Substitutions in an antibody Fv against a DUF465 domain-containing protein

The target is a DUF465 domain-containing protein from Alphaproteobacteria.

Target sequence: MTDERTQCLAHSRHYCADRLVEVKDEIARFQDESHALKAKLETAADEAALSLIRRRRRFLGRRLEELKAERAALATELEASTLQLSTPAKLPEATGVRQ

Starting Fv, numbered sequentially along each of VH and VL: VH: EVQLVQSGAEVKKPGESLRISCKGSGYSFIYYYVSWVRQMPGKGLEWMGRILPVNSDTNYSPSFQGHVTLSADKSISTAYLQWSSLKASDTAIYYCARRNPSPGEPRYSWGQGTLVTVSS VL: DIQMTQSPSSLSASVGDRVTITCRASQSVLMILNWYQQKPGKAPKLLIYAAIGLQSGVPSRFSGRLSGTDFTLTISSLQPEDFATYYCQQYINPPYTFGQGTKVEIK

Predicted starting complex, target first:
């Protein structure tokens, strides 16, 4: 995660766009898993199972906070890139030059 | 190699039910969204919805919400698009598609399309 | 929902012409926009991702640009194999809407 953010900041803008889409999909998956585990807490009778579910949900909570921070940072970078590509230098590198 | 292979063409009457399929191979099927796209004769592409097979997480375009159902069978790596009651306006080609993760090439894999004809 | 308005709906051009197709998003999509080519009877083929990224295997005559919520696909020198219909698609938030398409025909 941290390594991927560092690489994104060093790479071209279109790689950051791909990562943002991946992060959004990861967030959706982990939110769904956490929600499903919450439902299992309501029906589980075994204390060992409850402990594992709670531990997993805490892990997912930490991962979600990290991913949401990464999503925000990527969105900020892409907003800046969109503005930069749209500025008065009328013909930015629109030829699709890639890094 | 990622491949999406769709079921064959269908000819149906209004009011009939139908389920068409999209079988994925060459990747861990259950962890990637499968999207469905409609193309009516002579018309453009319309995004219908997506499903994540591992947990059946779905998103529908409002135009298709309540009209179609997306589902998946993880054991045979297959996603489904189904109608409980077809309309003539459902006549179209239906594609399944998957966004491949970076650095996967190509960035998207598409099924070959399934022609559905609904007529009296 | 994000609407994608594509223009023109069709155009006629000669081999060697520069062709420009535009697509406007109803709100910001943060460069998260695809361009596709579709030939009759075939599934769509990705040309450009992230508004400006050239898909591997796509000829360099294809390029993408943006200004705010306005996106363009340019074919610098049209070739016989480029006669097709072109679509933009935003993929930032579902529903992942397409533009209406632009049919490029031989003049």
């Amino acid at each position: 995660m941290t390594d991927e953010r560092t690489q994104c900041l060093a790479h071209s803008r279109h790689y950051c766009a791909d990562r943002l889409v991946e992060v959004k999909d990861e967030i959706a998956r982990f939110q769904d898993e956490s929600h499903a585990l919450k439902a299992k807490l309501e029906t589980a009778a075994d204390e060992a199972a409850l402990s594992l579910i709670r531990r997993r949900r805490r892990f997912l909570g930490r991962r979600l906070e990290e991913l949401k921070a990464e999503r925000a940072a990527l969105a900020t970078e892409l907003e800046a890139s969109t503005l930069q590509l749209s500025t008065p230098a009328k013909l930015p590198e629109a030829t699709g030059v890639r890094q | 190699e990622v491949q999406l292979v769709q079921s064959g063409a269908e000819v149906k009457k209004p009011g009939e039910s139908l389920r068409i399929s999209c079988k994925g191979s060459g990747y861990s099927f259950i962890y990637y969204y499968v999207s469905w796209v409609r193309q009516m004769p002579g018309k453009g592409l319309e995004w219908m919805g997506r499903i994540l097979p591992v947990n059946s997480d779905t998103n529908y375009s409002p135009s298709f919400q309540g009209h179609v159902t997306l589902s998946a069978d993880k054991s045979i790596s297959t996603a489904y698009l189904q109608w409980s009651s077809l309309k003539a306006s459902d006549t179209a080609i239906y594609y399944c598609a998957r966004r491949n993760p970076s650095p996967g090439e190509p960035r998207y894999s598409w099924g070959q399309g399934t022609l559905v004809t609904v007529s009296s | 929902d994000i609407q994608m308005t594509q223009s023109p709906s069709s155009l006629s051009a000669s081999v060697g012409d520069r062709v420009t197709i535009t697509c406007r998003a109803s709100q910001s999509v943060l460069m998260i926009l695809n361009w596709y080519q579709q030939k009759p009877g075939k599934a769509p083929k990705l040309l450009i991702y992230a508004a400006i990224g050239l898909q591997s295997g796509v000829p360099s005559r294809f390029s993408g640009r943006l200004s705010g919520t306005d996106f363009t696909l340019t074919i610098s020198s049209l070739q016989p194999e480029d006669f097709a219909t072109y679509y933009c698609q935003q993929y930032i938030n579902p529903p992942y809407t397409f533009g209406q398409g632009t049919k490029v025909e031989i003049k």

All structures and binding effects here come from computation rather than measurement.

The first step combines VH Arg50His with VL Ile32Trp. VH Arg50 forms a salt bridge with target Asp25, and VL Ile32 packs against target Ala17, Leu20 and Val21. Predicted binding is much weaker, and the starting design remains the parent. No reliable binding mode emerges. Histidine is shorter than arginine and mostly neutral, while tryptophan may be too large for the hydrophobic patch, so either could be responsible.

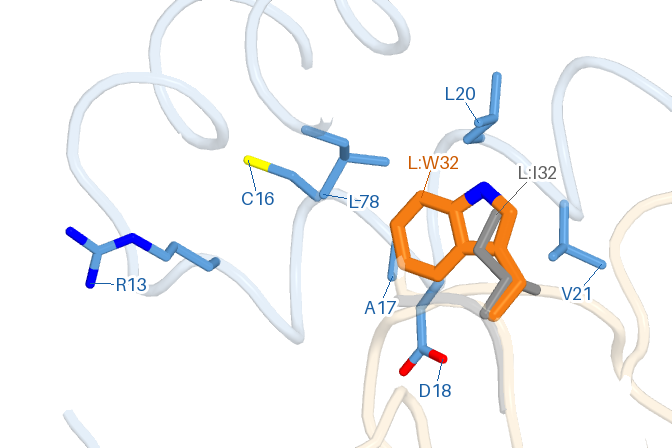
VL Ile32Trp laid onto the parent's pose near target Ala17, Leu20 and Val21, with the old side chain gray, the new one orange and the target blue. Only one of the repeated predictions is pictured each time, with dashes for its possible hydrogen bonds; the text goes by what most predictions agree on, which may be fewer bonds.

Step 2 is VL Leu30Phe/Met31Asp/Ile32Trp/Ala50Ile. Besides the patch under VL Ile32, this involves target Ala75, Leu78 and Glu79 under VL Leu30, target Arg13, Ser81 and Leu85 under VL Met31, and target His14 under VL Ala50. The result is a large predicted loss, and the parent stays. The complex cannot be modelled with confidence. Three enlarged side chains and a new charge plausibly disrupt a close, largely nonpolar fit.

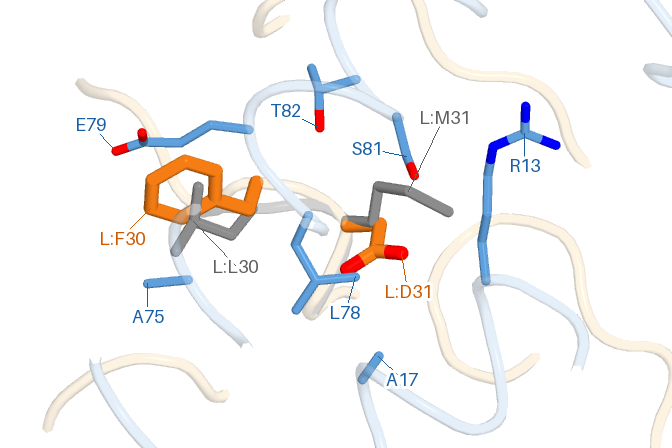
VL Leu30Phe/Met31Asp laid onto the parent's pose near target Arg13, Leu78 and Glu79.

Step 3 pairs VH Leu52Tyr with VL Tyr49Ala, at residues that lie against target Arg29 and His14, respectively. The pair is predicted to strengthen binding and is carried forward. VH Tyr52 still packs on target Arg29, while VL Ala49 only grazes target His14. The Fv shifts, and VH Tyr33 gains a hydrogen bond to target Arg29. An aromatic ring suits arginine's flat guanidinium group, and the smaller VL residue may allow the shift, but the effects cannot be separated.

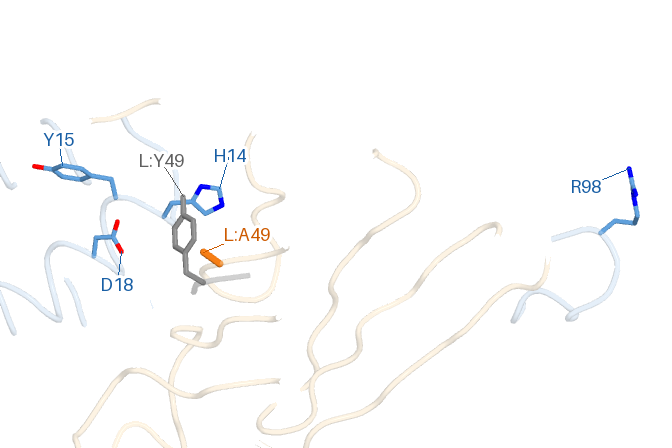
VL Tyr49Ala near target His14, Tyr15 and Asp18.

In step 4, VL Ile52Arg/Tyr96Phe replaces an isoleucine resting on target Leu85 and a tyrosine that just reaches target Asp25. Predicted binding is weaker, so neither is kept. VL Arg52 retains the packing but brings positive charge near target Arg13, a likely source of repulsion. VL Phe96, lacking the hydroxyl, makes no lasting contact.

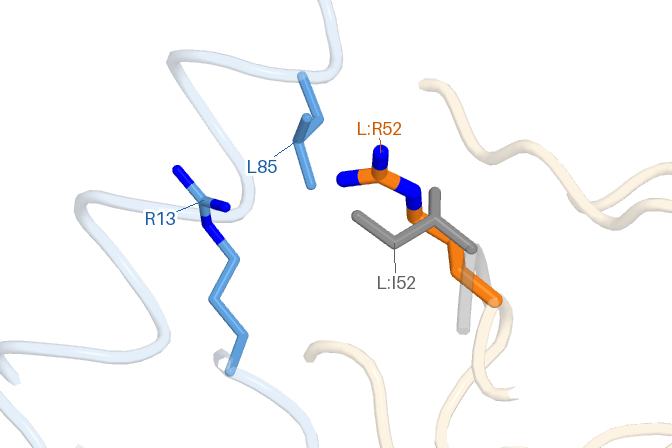
VL Ile52Arg beside target Arg13 and Leu85.

Step 5 introduces VH Arg99His/Arg107Lys and VL Met31His. Both VH arginines form salt bridges with target Asp18, and the methionine touches target Arg13, Ser81, Thr82 and Leu85. A large predicted loss leaves the parent unchanged. With no dependable structure, the cause is uncertain, but histidine largely gives up the charge, and lysine cannot reproduce arginine's paired hydrogen bonds to a carboxylate.

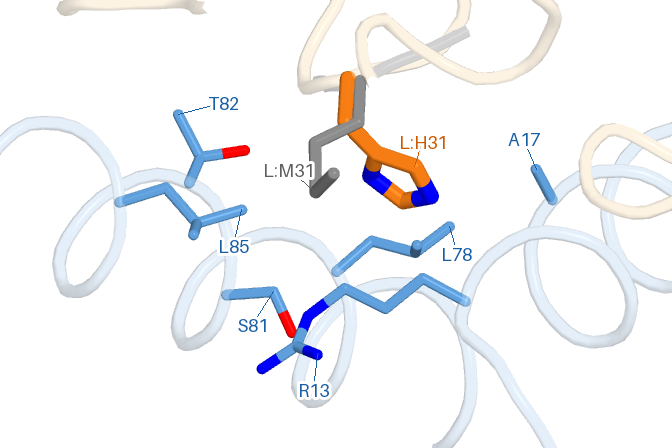
VL Met31His laid onto the parent's pose near target Arg13, Thr82 and Leu85.

Step 6 makes VH Tyr33Gln and VL Ile92Val. The tyrosine packs on target Asp25 and hydrogen-bonds to target Arg29, while the isoleucine's backbone hydrogen-bonds to target Lys24. These substitutions are predicted to weaken binding greatly and are discarded. The binding mode is again unresolved. Valine can offer the same backbone bond, which makes loss of the aromatic ring the likelier cause.

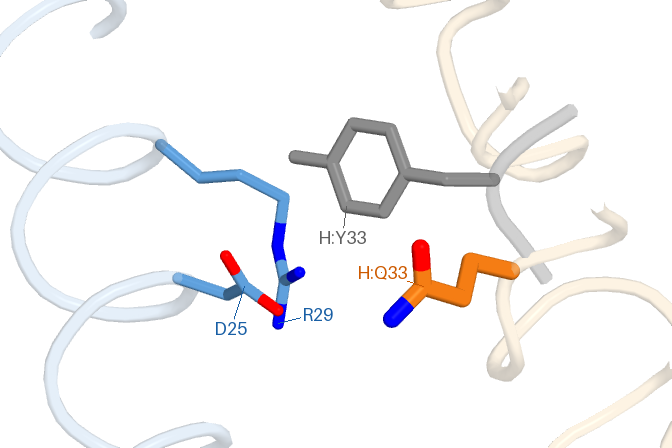
VH Tyr33Gln with target Asp25 and Arg29.

Step 7, VL Tyr91Ile/Ile92Asp, alters that same backbone-bonded residue and its neighbor, which packs on target Val21. Predicted binding is far weaker, and the parent stands. In a shifted pose, VL Ile91 contacts target Lys24 and VL Asp92 pairs with target Arg71, but VH Arg50 loses its salt bridge to target Asp25. The new ion pair apparently does not repay the contacts it displaces.

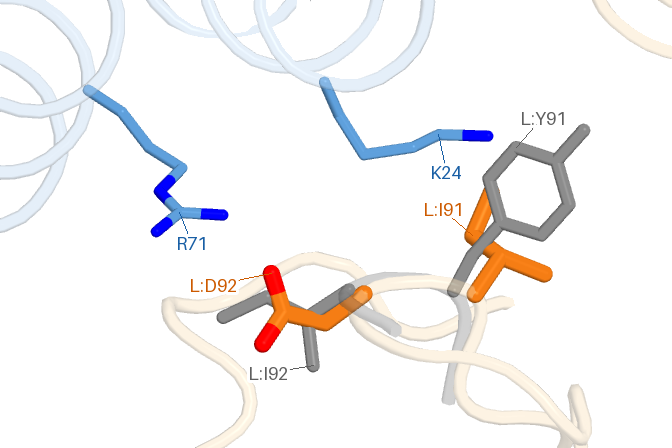
VL Tyr91Ile/Ile92Asp near target Lys24 and Arg71, with the parent laid onto the new pose.

Step 8 brings together VH Ser102Arg and VL Gly53Asn/Tyr96Arg. The serine has no stable contact, and the glycine and tyrosine only brush target His14 and Asp25, respectively. There is a predicted gain, and this variant becomes the parent. The pose adjusts, with VL Asn53 packing on target His14 and VL Arg96 forming a salt bridge with target Asp25. VH Arg102 makes no persistent contact, so the gain probably comes from turning marginal VL contacts into substantial ones.

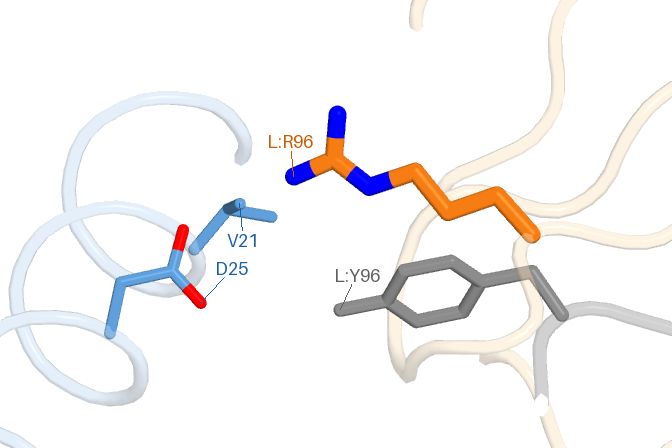
VL Tyr96Arg near target Val21 and Asp25.

Step 9 tests VH Tyr33Arg with VL Leu30Ile/Asn53Ile. The old residues contact, in order, target Asp25 and Arg29, target Leu78 and Glu79, and target His14. Predicted binding is much weaker, and the set is dropped. Both isoleucines keep and extend their packing, and VH Arg33 forms salt bridges with target Asp25 and Glu26. However, neither it nor VH Tyr52 now packs on target Arg29, suggesting that the aromatic contacts there are worth more than extra ion pairs.

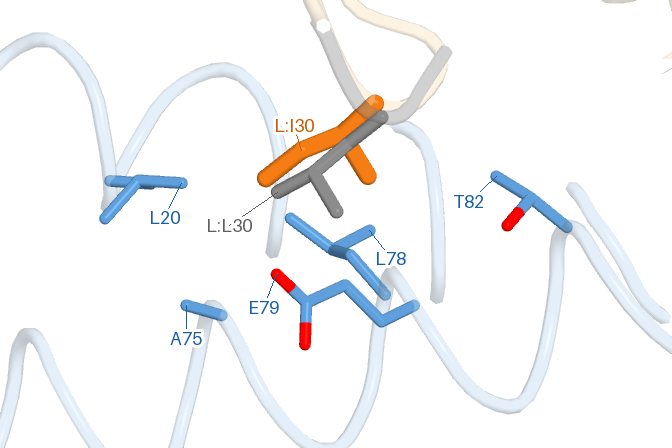
VL Leu30Ile near target Ala75, Leu78 and Glu79.

Step 10 comprises VH Tyr52Trp/Asp57Ala/Arg107His and VL Ile32Phe. The three VH residues respectively pack on target Arg29, sit near the like-charged target Asp32 and pair with target Asp18. VL Ile32 covers target Ala17 and Val21. The predicted loss is large, and nothing is kept. No convincing complex is obtained. Any relief of charge repulsion may be outweighed by a lost salt bridge or by crowding from the larger rings.

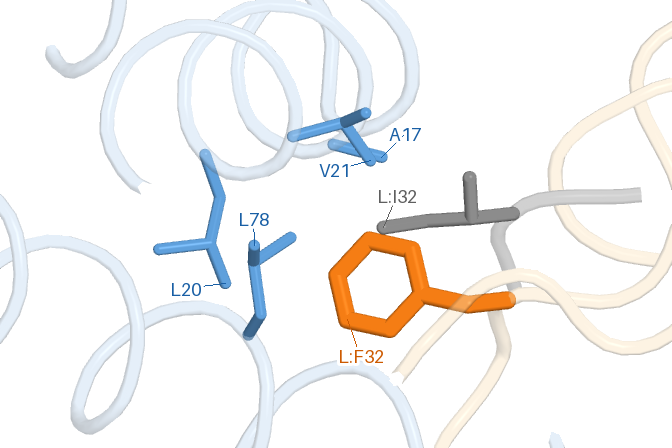
VL Ile32Phe near target Ala17, Leu20 and Val21.

Step 11 is VH Tyr33Val/Asp57Asn with VL Ala49Pro/Asn53His. The VH residues face target Asp25, Arg29 and Asp32, and both VL residues border target His14. The combination is predicted to weaken binding, so the parent is retained. The pose shifts, and both new VL residues pack on target His14. VH Asn57 packs on target Arg29 and hydrogen-bonds to target Asp32, which looks favorable. But VH Val33 no longer reaches target Arg29 and VL Ile32 leaves target Val21, losses that may mask any benefit.

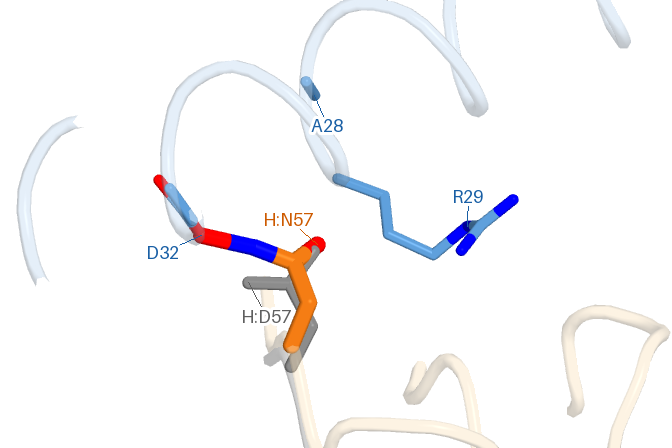
VH Asp57Asn near target Arg29 and Asp32.

In step 12, VH Arg50Ile and VL Asn53Gly/Tyr91Arg replace residues that engage target Asp25, His14 and Val21, respectively. Predicted binding is weaker, and the parent is unchanged. VH Ile50 and VL Arg91 hardly reach their partners, and VL Gly53 loses contact. Giving up a salt bridge along with this packing probably costs more than the contacts gained elsewhere return.

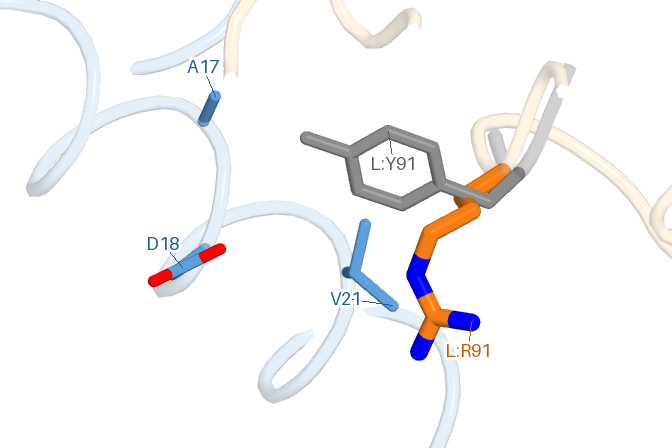
VL Tyr91Arg near target Ala17, Asp18 and Val21.

Step 13 joins VH Asn55Asp/Asp57Asn to VL Leu30Tyr/Met31Ile. VH Asn55 skims target Arg29, and VH Asp57 lies near target Asp32. VL Leu30 packs on target Leu78 and Glu79, and VL Met31 on target Arg13, Leu78 and Leu85. Predicted binding is stronger, and all four substitutions pass into the parent. VH Asp55 remains peripheral, but VH Asn57 again trades repulsion for a hydrogen bond to target Asp32, this time with VH Tyr33 intact. VL Tyr30 extends its packing to target Leu20 and Ala75, and VL Ile31 exchanges target Leu85 for Thr82. The VL framework also picks up target Leu91, Thr95 and Gly96 in the C-terminal tail. Broader packing and charge relief may both contribute.

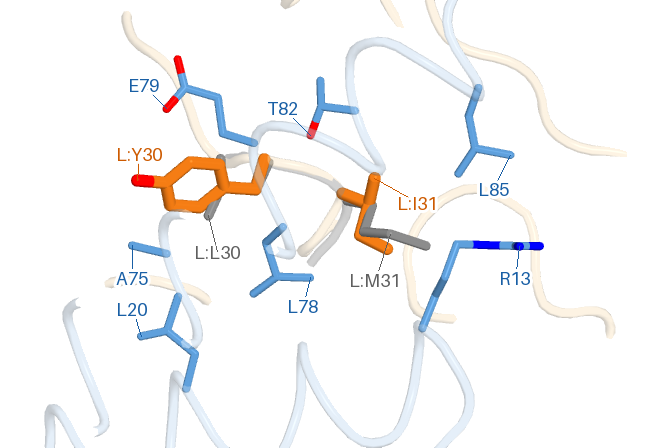
VL Leu30Tyr/Met31Ile near target Arg13, Leu20, Ala75, Leu78 and Thr82.

Step 14 applies VH Tyr33Trp/Arg50Pro and VL Asn53Asp/Asn93Asp. The VH residues hold target Asp25 and Arg29, and the VL asparagines hydrogen-bond to target His14 and Lys24, respectively. The outcome is a predicted loss, and the variant is set aside. VL Asp53 keeps its hydrogen bond, and salt bridges link VL Asp93 to target Lys24 and VH Asp55 to target Arg29. These apparently cannot offset what goes: VH Pro50 abandons target Asp25, VH Trp33 packs without hydrogen-bonding to target Arg29, and some tail contacts disappear.

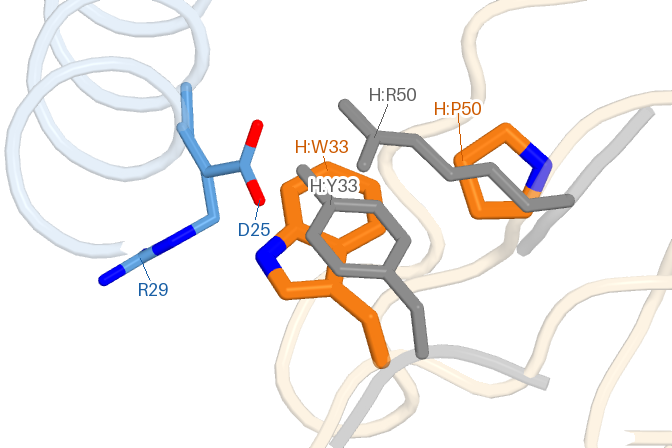
VH Tyr33Trp/Arg50Pro with target Asp25 and Arg29.

Step 15 is VL Tyr91Val/Ile92Trp, at residues packing on target Val21 and Lys24, respectively. This is predicted to weaken binding severely and is not adopted. The Fv binds in a different pose, with VL Trp92 against target Leu20 and Lys24 and VL Val91 out of steady contact. Moving the bulk one position along the loop seems to spoil the original fit.

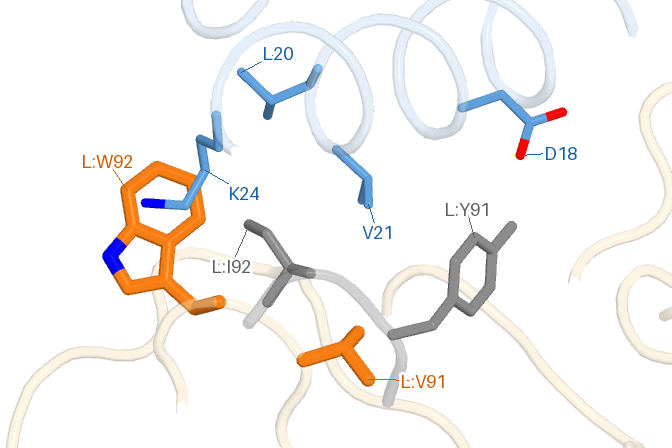
VL Tyr91Val/Ile92Trp near target Leu20, Val21 and Lys24.

Step 16 combines VH Tyr52Phe with VL Tyr30Leu/Tyr91Phe/Asn93Arg. VH Tyr52 and VL Tyr91 pack on target Arg29 and Val21, respectively. VL Tyr30 spans target Leu20, Ala75, Leu78 and Glu79, and VL Asn93 hydrogen-bonds to target Lys24. Predicted binding is weaker, so the parent holds. Both phenylalanines preserve their packing. Likelier causes are VL Leu30, which no longer reaches target Leu20 or Ala75, and VL Arg93, which places like charge beside target Lys24. Some tail contacts are also lost.

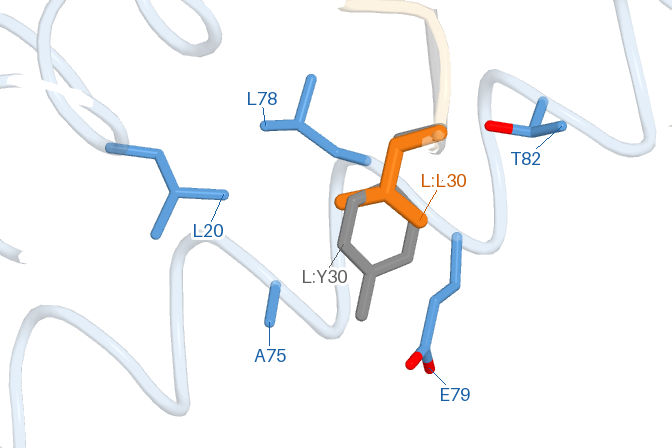
VL Tyr30Leu near target Leu20, Ala75, Leu78 and Glu79.

The best design is the variant from step 13, with a confidently modelled interface and predicted binding far stronger than at the start. It carries VH Leu52Tyr/Asn55Asp/Asp57Asn/Ser102Arg and VL Leu30Tyr/Met31Ile/Tyr49Ala/Gly53Asn/Tyr96Arg.

Final sequence: VH: EVQLVQSGAEVKKPGESLRISCKGSGYSFIYYYVSWVRQMPGKGLEWMGRIYPVDSNTNYSPSFQGHVTLSADKSISTAYLQWSSLKASDTAIYYCARRNPRPGEPRYSWGQGTLVTVSS VL: DIQMTQSPSSLSASVGDRVTITCRASQSVYIILNWYQQKPGKAPKLLIAAAINLQSGVPSRFSGRLSGTDFTLTISSLQPEDFATYYCQQYINPPRTFGQGTKVEIK

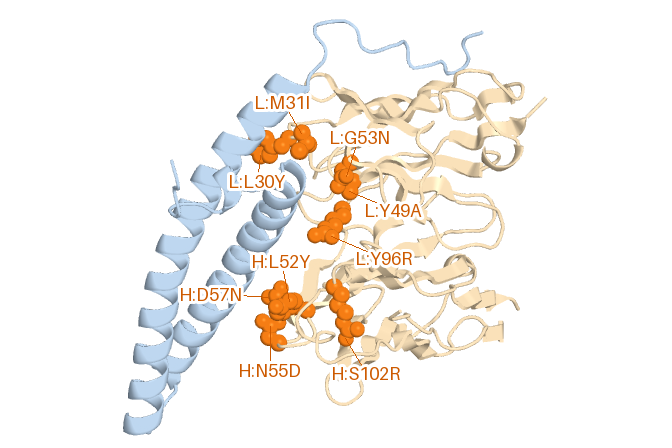
The final complex, with the target pale blue, the Fv pale orange and side chains that differ from the start as orange spheres.

Because substitutions were always made in groups, preferences at single positions are inferences. The predictions favor arginines at the target's helical aspartates: VH Arg99 and Arg107 at target Asp18, and VH Arg50 and VL Arg96 at target Asp25. Around target Arg29 they favor VH Tyr33 and Tyr52, and every variant replacing VH Tyr33 has weaker predicted binding. Neutral asparagines suit the polar contacts, with VH Asn57 at target Asp32, VL Asn53 at target His14 and VL Asn93 at target Lys24.

On the hydrophobic surface, the predictions favor a compact VL Ile32 over target Ala17 and Val21, the ring of VL Tyr91 on target Val21, and VL Tyr30 and Ile31 around target Leu78. Framework contacts with the target's tail accompany these, though no substitution tests them directly. The predictions argue against aromatic bulk at VL 32, against positive charge near target Arg13 at VL 52 or near target Lys24 at VL 93, and against new salt bridges made at the expense of established contacts.